# Varying a nanobody against a ricin B lectin domain protein

The target is a ricin B lectin domain-containing protein from the fungus Rhizopogon, and the binder is a 113-residue nanobody. All structures and binding outcomes here are computational predictions, not measurements.

Target sequence: MSEFPEEKAYYIQNSKETSRIASVYVSKGKPFYAQPKSDNFFQKFNLKYIDKSKGLCIITESITQDSAGLPFVQANAPVLGMQIPQEWTFKQTAIGHYSIGMFSNKIEYVWDLSRQSEDDHKIVIKPNTHQELQSWTFVESNL

Starting design: EVQLVESGGGVVQPGGSLRLSCVASRISLKNHIVAWYRQTPGNQRDWLATIFSSGSTKYADSVKGRFTVSRDNAKNTVYLQMNSLRPEDTALYYCRDVNYNYWGQGTLVTVSS

Co-folded model of the target and the binder:
């Protein structure tokens, strides 16, 4: 039984705010947010592994085909829809729950659901502090 | 067998208009997400427009304001109305039923000047 999700289309659900899933309003150059399910957003993501045994993956929006990426690597950098793919490493935070991250200068940065008022549920990267807002589940999308 | 068939492509001068149709057989497009893409040789398919099951629509910036996607459930058809066409719109145009990941075979649009 694989410890990482299969290569399918998923909603990427926040582990703490479980009604909220990764969402992008306009694919290119716009930040990801965690929002409720809605036709106002693109919210279905395909996984394509570079190395599944290590959880190394590209995350691509199913309709626009833009990938989850970064403009730069520092705390609070937004996750964006980008044409050039970013490699993300999944690590289990609990059974069926994962951090989504990468290393830069020996710091692990992970997807973090921002709770700052000016960011209004924006998905950013931050140093891994093992918080539940930094944990996600992959919920199979049939539609 | 299931088919999506695009039609309505052709040769048009810059500034002209075309309406593309995507007709499905053996499946219903009602309540499905349907999207339009285009492709030039040697490149990946570019997403252009989506009509969601709710009837909501979204457009790529390159076509917003010029292209309109619509649905006619009685005819099991999704349309792409293309106005103010430019030479860079020359491409093979595809429709896709996103729910089942079915693609049409494409219809060629040539905008010549």
């Amino acid at each position: 039984m694989s410890e990482f999700p299969e290569e399918k289309a998923y909603y990427i659900q926040n582990s703490k705010e479980t009604s909220r899933i990764a969402s992008v309003y306009v694919s290119k150059g716009k930040p990801f947010y965690a929002q409720p399910k809605s036709d106002n957003f693109f919210q279905k993501f395909n996984l394509k592994y570079i190395d599944k045994s290590k959880g190394l993956c590209i995350i691509t929006e199913s309709i626009t085909q833009d990938s989850a990426g970064l403009p730069f690597v520092q705390a609070n950098a937004p996750v964006l829809g980008m044409q050039i793919p970013q490699e993300w490493t999944f690590k289990q935070t609990a059974i069926g729950h994962y951090s989504i991250g990468m290393f830069s200068n020996k710091i692990e940065y992970v997807w973090d659901l921002s709770r700052q008022s000016e960011d209004d549920h924006k998905i950013v990267i931050k140093p891994n502090t093992h918080q539940e807002l930094q944990s996600w589940t992959f919920v199979e999308s049939n539609l | 067998e299931v088919q999506l068939v695009e039609s309505g492509g052709g040769v048009v001068q810059p500034g002209g208009s075309l309406r593309l149709s995507c007709v499905a057989s053996r499946i219903s497009l009602k309540n499905h997400i349907v999207a339009w893409y285009r492709q030039t040789p040697g490149n990946q398919r570019d997403w252009l427009a989506t009509i969601f099951s709710s009837g909501s629509t979204k457009y790529a910036d390159s076509v917003k304001g010029r292209f309109t996607v619509s649905r006619d459930n009685a005819k099991n058809t999704v349309y792409l109305q293309m106005n103010s066409l430019r030479p860079e719109d020359t491409a093979l145009y595809y429709c896709r039923d996103v729910n089942y990941n079915y693609w049409g075979q494409g219809t060629l649009v040539t905008v010549s000047s």

Residues are numbered sequentially along each chain, not by an antibody numbering scheme.

The starting design sits against target loops, using both its framework and its complementarity-determining regions (CDRs). Framework Trp47 lies on the target's Phe42, Ile63 and Thr64, while framework Tyr37 hydrogen-bonds to the Ile63 backbone. In CDR2, Thr50 meets target Ile63, Phe52 meets Asp39 and Phe42, and Lys58 also rests on Phe42. In CDR3, Val98 touches target Ile63 and Arg96 hydrogen-bonds to the backbone of target Ser62.

Each variant is built on, and compared with, the best design so far, called the incumbent.

## 1. R96H

As a result of R96H in CDR3, predicted affinity toward the target is lost. Arg96 reaches the backbone of target Ser62, whereas with histidine the nanobody has no reliable placement. The shorter side chain may be unable to make that hydrogen bond. The starting design remains the incumbent.

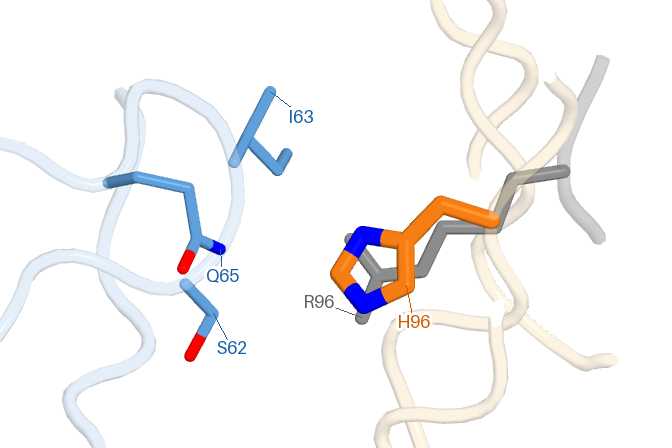
R96H near target Ser62, Ile63 and Gln65, with the old side chain in gray, the new one in orange and target residues in blue. Here and below, any dashes link polar atoms that lie close in one sampled model; the discussion ignores those that don't recur across predictions.

## 2. F52T

The F52T variant's predicted affinity stays about level with the incumbent's. The CDR2 phenylalanine lies against target Asp39 and Phe42, while the small threonine makes no lasting contact. The ring apparently adds little on balance here. The change is not kept.

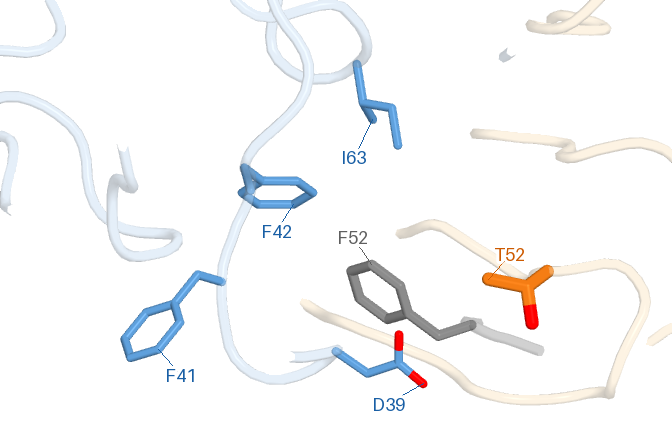
F52T with target Asp39, Phe41, Phe42 and Ile63.

## 3. N99F

Against the incumbent, the N99F variant loses on predicted affinity. Asn99 in CDR3 only grazes target Asn142 and Leu143, and with phenylalanine the modelled complex becomes uncertain. A bulky ring may be awkward here, though such faint original contacts explain little. The change is dropped.

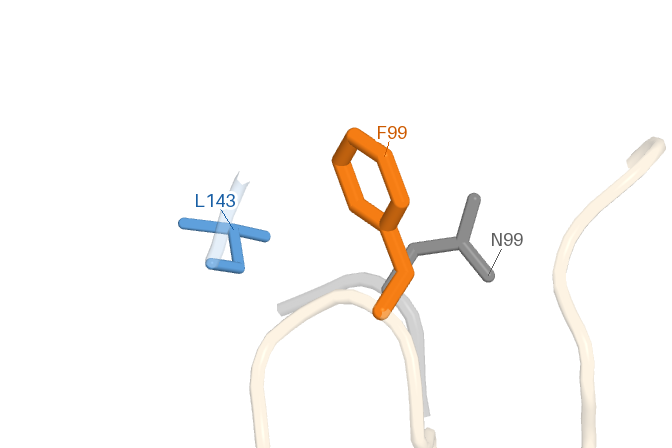
N99F beside target Leu143.

## 4. N99D

With N99D, predicted affinity is neither clearly gained nor lost. Aspartate keeps roughly the shape of asparagine and makes firmer contact with target Leu143. Together with the previous variant, this suggests that position 99 tolerates a negative charge more readily than aromatic bulk. The incumbent stands.

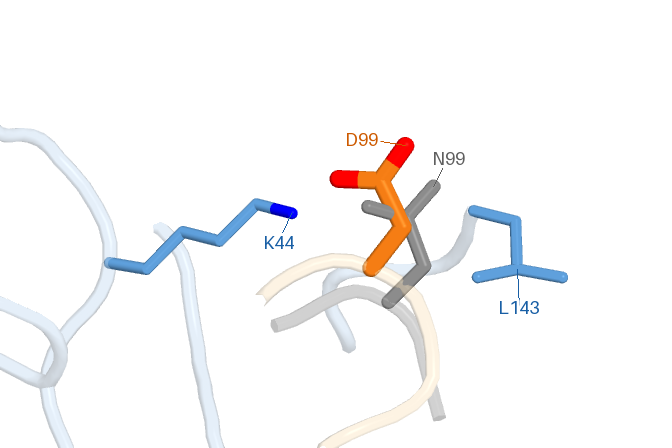
N99D with target Lys44 and Leu143.

## 5. I33V+T50V

The I33V+T50V variant's predicted affinity rises above the incumbent's. In CDR1, position 33 only brushes target Ile63, both before and after. In CDR2, Val50 keeps threonine's contact with target Ile63 and adds Phe42.

Replacing a hydroxyl with a methyl group plausibly suits these two nonpolar neighbours, but neither change is tested alone, so the credit belongs to the pair. Both are carried forward.

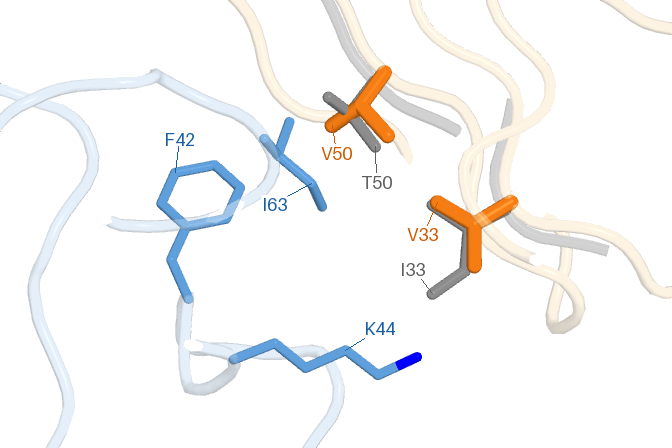
I33V+T50V with target Phe42, Lys44 and Ile63.

## 6. K58L

Against the incumbent, the K58L variant loses on predicted affinity. Lys58 in CDR2 now lies along target Val26, Asn40 and Phe42. Leucine keeps the two hydrophobic partners but misses Asn40, which may account for the loss in this setting. Lysine stays.

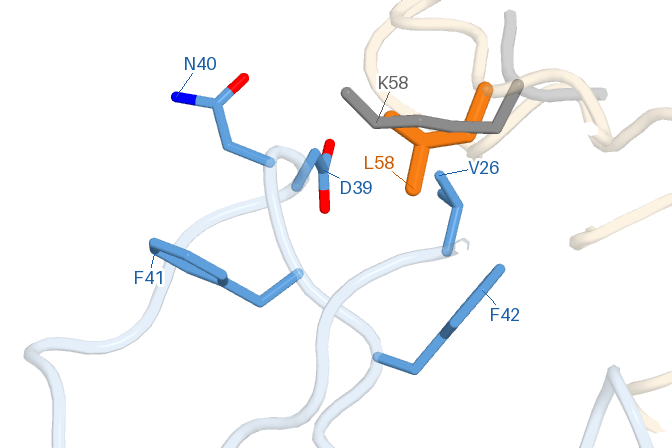
K58L with target Val26, Asp39, Asn40, Phe41 and Phe42.

## 7. V98Y

As a result of V98Y, much predicted affinity is lost. Val98 in CDR3 sits against target Ile63, and with tyrosine no dependable binding arrangement emerges. The large ring probably cannot fit where the compact valine does. Valine is retained.

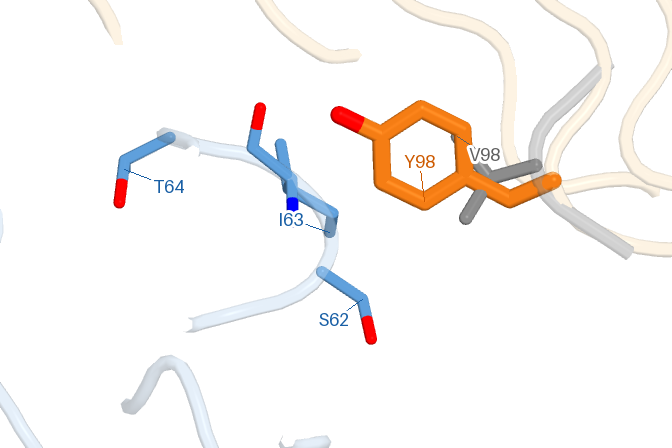
V98Y laid onto the earlier design's pose, with target Ser62, Ile63 and Thr64.

## 8. F52Q

The F52Q variant's predicted affinity rises above the incumbent's. Phe52 contacts target Asp39, Phe42 and Ile63, while glutamine only skims Asp39. The new contacts appear elsewhere: binder Val33 settles onto target Ile63, and binder Lys58 gains both a hydrogen bond to the Asp39 backbone and contact with Phe41.

A flexible, polar side chain may let its neighbours seat better. Removing the ring is unlikely to be the whole reason, since threonine brought no gain in the starting design. F52Q is carried forward.

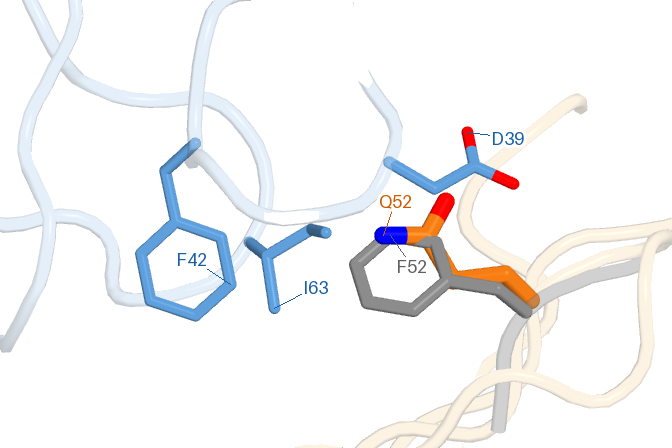
F52Q with target Asp39, Phe42 and Ile63.

## 9. V33Q+R96K

Against the incumbent, the V33Q+R96K variant loses heavily on predicted affinity. Gln33 trades valine's nonpolar contact with target Ile63 for a hydrogen bond to target Lys44. Lys96 keeps the positive charge but lacks arginine's bond to the target's Ser62 backbone, and finds no stable partner. Binder Lys58 also leaves target Phe41.

Either change could be responsible, although the result agrees with R96H in suggesting that arginine's reach and hydrogen-bonding geometry matter. Neither is kept.

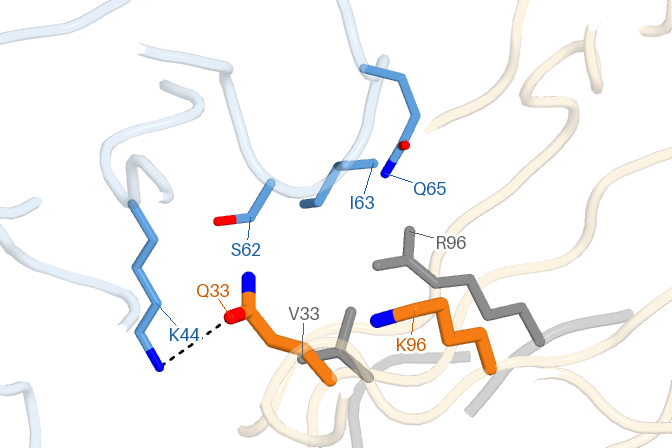
V33Q+R96K with target Lys44, Ser62, Ile63 and Gln65.

## 10. K58L

As a result of K58L, now made alongside Gln52, predicted affinity is gained. Lysine's hydrogen bond to the target's Asp39 backbone and its contact with Phe41 disappear. Leucine adds target Val26 while keeping Asn40 and Phe42, and binder Val98 gains contact with target Ser62.

This same change lost in variant 6, and the two backgrounds differ only at position 52. With glutamine there, leucine can apparently meet its hydrophobic partners without giving up Asn40. A change's value can thus depend on its neighbours. K58L joins the incumbent.

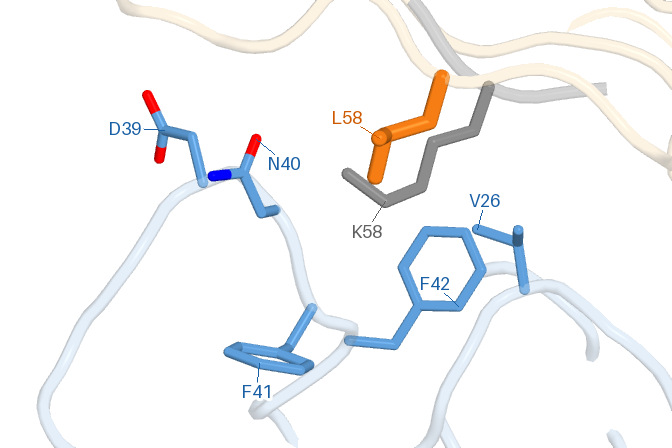
K58L with target Val26, Asp39, Asn40, Phe41 and Phe42.

## 11. Q52T

The Q52T variant's predicted affinity sinks far below the incumbent's. Gln52 lightly touches target Asp39, Phe41 and Ile63, but threonine retains only the faint Asp39 contact, and binder Val98 loses target Ser62.

Glutamine's length may help at this polar edge, though these small differences hardly explain so large a drop. Threonine matched phenylalanine earlier, yet cannot stand in for glutamine here. Gln52 stays.

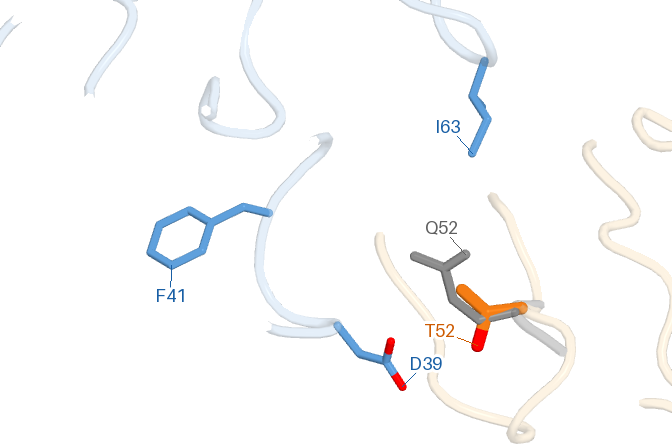
Q52T with target Asp39, Phe41 and Ile63.

## 12. A35I

Against the incumbent, the A35I variant loses by a wide margin on predicted affinity. Ala35 in CDR1 is just within reach of target Ile63, and isoleucine leaves the nanobody without a credible docked position. The branched side chain may crowd the residues around Ile63, so a light contact need not mean spare room. Alanine is kept.

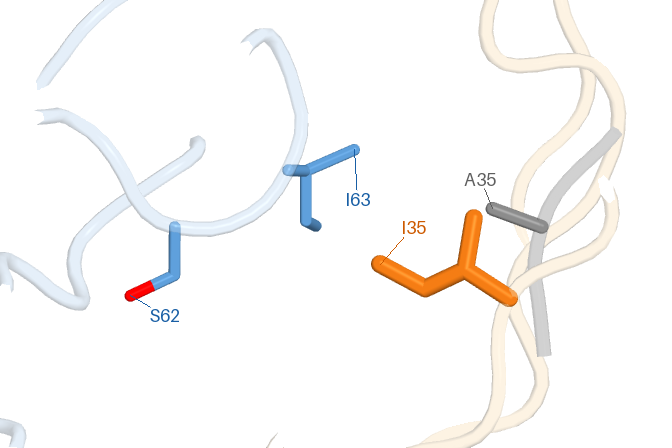
A35I with target Ser62 and Ile63.

## 13. L58Y

With L58Y, a large amount of predicted affinity is lost. Like leucine, tyrosine contacts target Val26 and Phe42, and it also hydrogen-bonds to Asn40 and the Asp39 backbone. Binder Gln52 and the backbone of binder Ser54 gain interactions with Asp39 too. However, binder Val33 loses target Leu143, binder Ser56 loses Asp39, and binder Val98 loses Ser62.

The larger ring may shift the nanobody, improving one edge at the expense of the other. Extra hydrogen bonds do not guarantee a better design. Leucine stays.

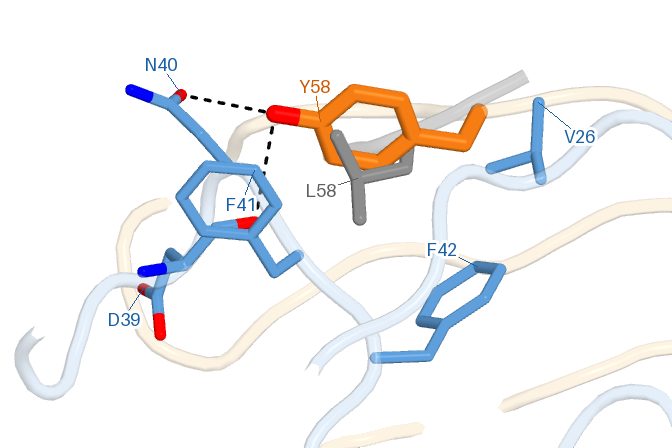
L58Y with target Val26, Asp39, Asn40, Phe41 and Phe42.

## 14. Y100G

The Y100G variant's predicted affinity rises above the incumbent's. Neither tyrosine nor glycine at this CDR3 position makes sustained contact with the target. Elsewhere, binder Gln52 gains a hydrogen bond to the target's Asp39 backbone, while binder Val98 loses target Ser62.

The effect seems indirect, perhaps because glycine lets CDR3 relax, but the contacts do not establish a cause. Y100G is carried forward.

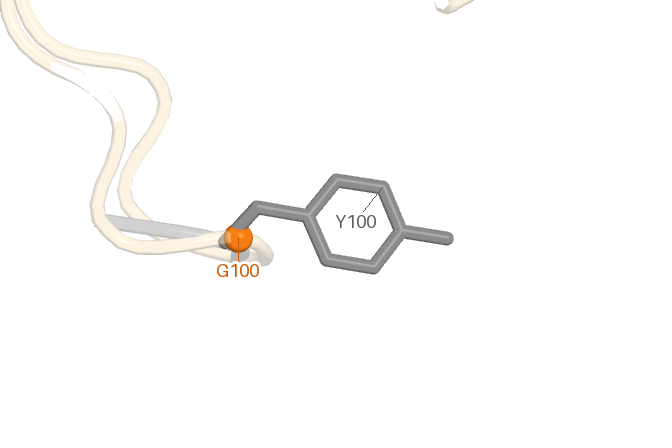
Y100G, with no target residue close enough to be drawn.

## 15. Y59M

Against the incumbent, the Y59M variant roughly ties on predicted affinity. Both side chains at this CDR2 position only graze target Val26, so the target probably makes few demands here. Binder Val98 regains target Ser62 without evident benefit, which cautions against reading much into that contact alone. The incumbent is unchanged.

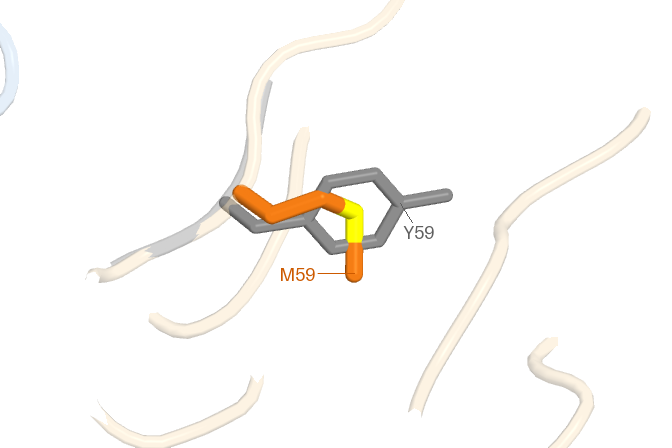
Y59M, with no target residue near enough to be shown.

## 16. L58E

As a result of L58E, predicted affinity falls steeply. Glutamate still meets target Val26 and Phe42 but misses Asn40. Binder Val50 gains target Phe42, yet binder Gln52 loses its bond to the Asp39 backbone and binder Val98 loses Ile63. A carboxylate is probably ill suited to a hydrophobic patch near the acidic Asp39. The change is discarded.

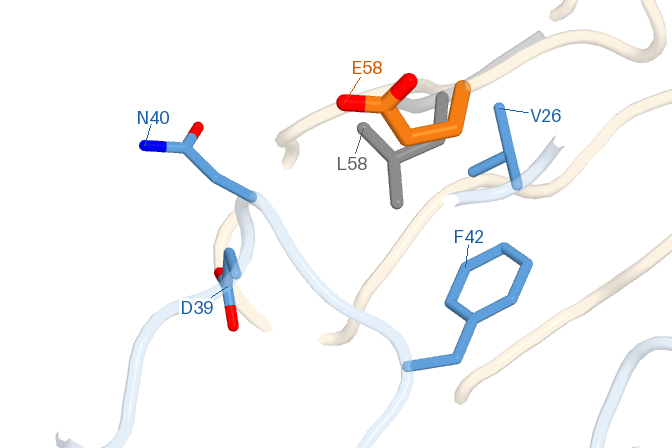
L58E with target Val26, Asp39, Asn40 and Phe42.

## The resulting design

The best design is variant 14, which carries I33V+T50V+F52Q+K58L+Y100G. It is predicted to bind far better than the starting design, and its interface is modelled with confidence.

Final design: EVQLVESGGGVVQPGGSLRLSCVASRISLKNHVVAWYRQTPGNQRDWLAVIQSSGSTLYADSVKGRFTVSRDNAKNTVYLQMNSLRPEDTALYYCRDVNGNYWGQGTLVTVSS

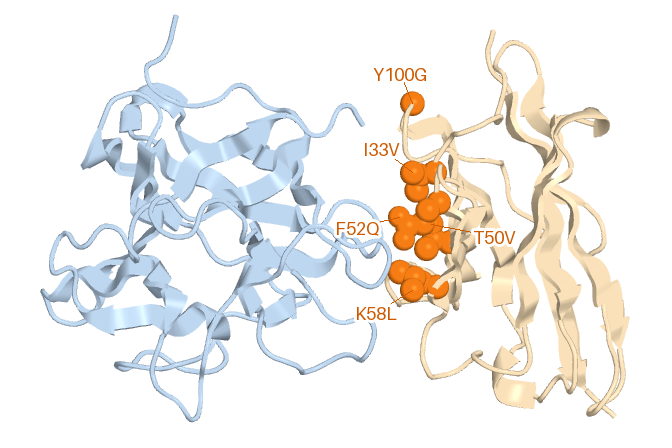
The whole final complex, with the target in pale blue, the binder in pale orange and side chains that differ from the start as orange spheres.

## What this target wants from a binder

The predictions favor a snug nonpolar surface around target Ile63 and Phe42. Binder Trp47 spans both, while valines at 33, 50 and 98 gather around Ile63, with Val33 and Val98 also reaching target Leu143. Leu58 covers target Val26, Asn40 and Phe42, but is favored over lysine only once position 52 is glutamine.

Polar groups hold the surroundings. Binder Arg96 and Tyr37 hydrogen-bond to the backbones of target Ser62 and Ile63, respectively. Binder Gln52, Ser54 and Ser56 bond to target Asp39, and binder Asp61 to target Ser27. Of these binder positions, only 52 and 96 were varied, and the predictions favor glutamine and arginine there. Away from direct contact, they prefer glycine to tyrosine at 100.

They disfavor added bulk at binder positions 35, 98 and 99, tyrosine or glutamate at 58, and threonine in place of Gln52. Above all, they favor side chains that fit together around Ile63 over those that add hydrogen bonds while disturbing the rest of the interface.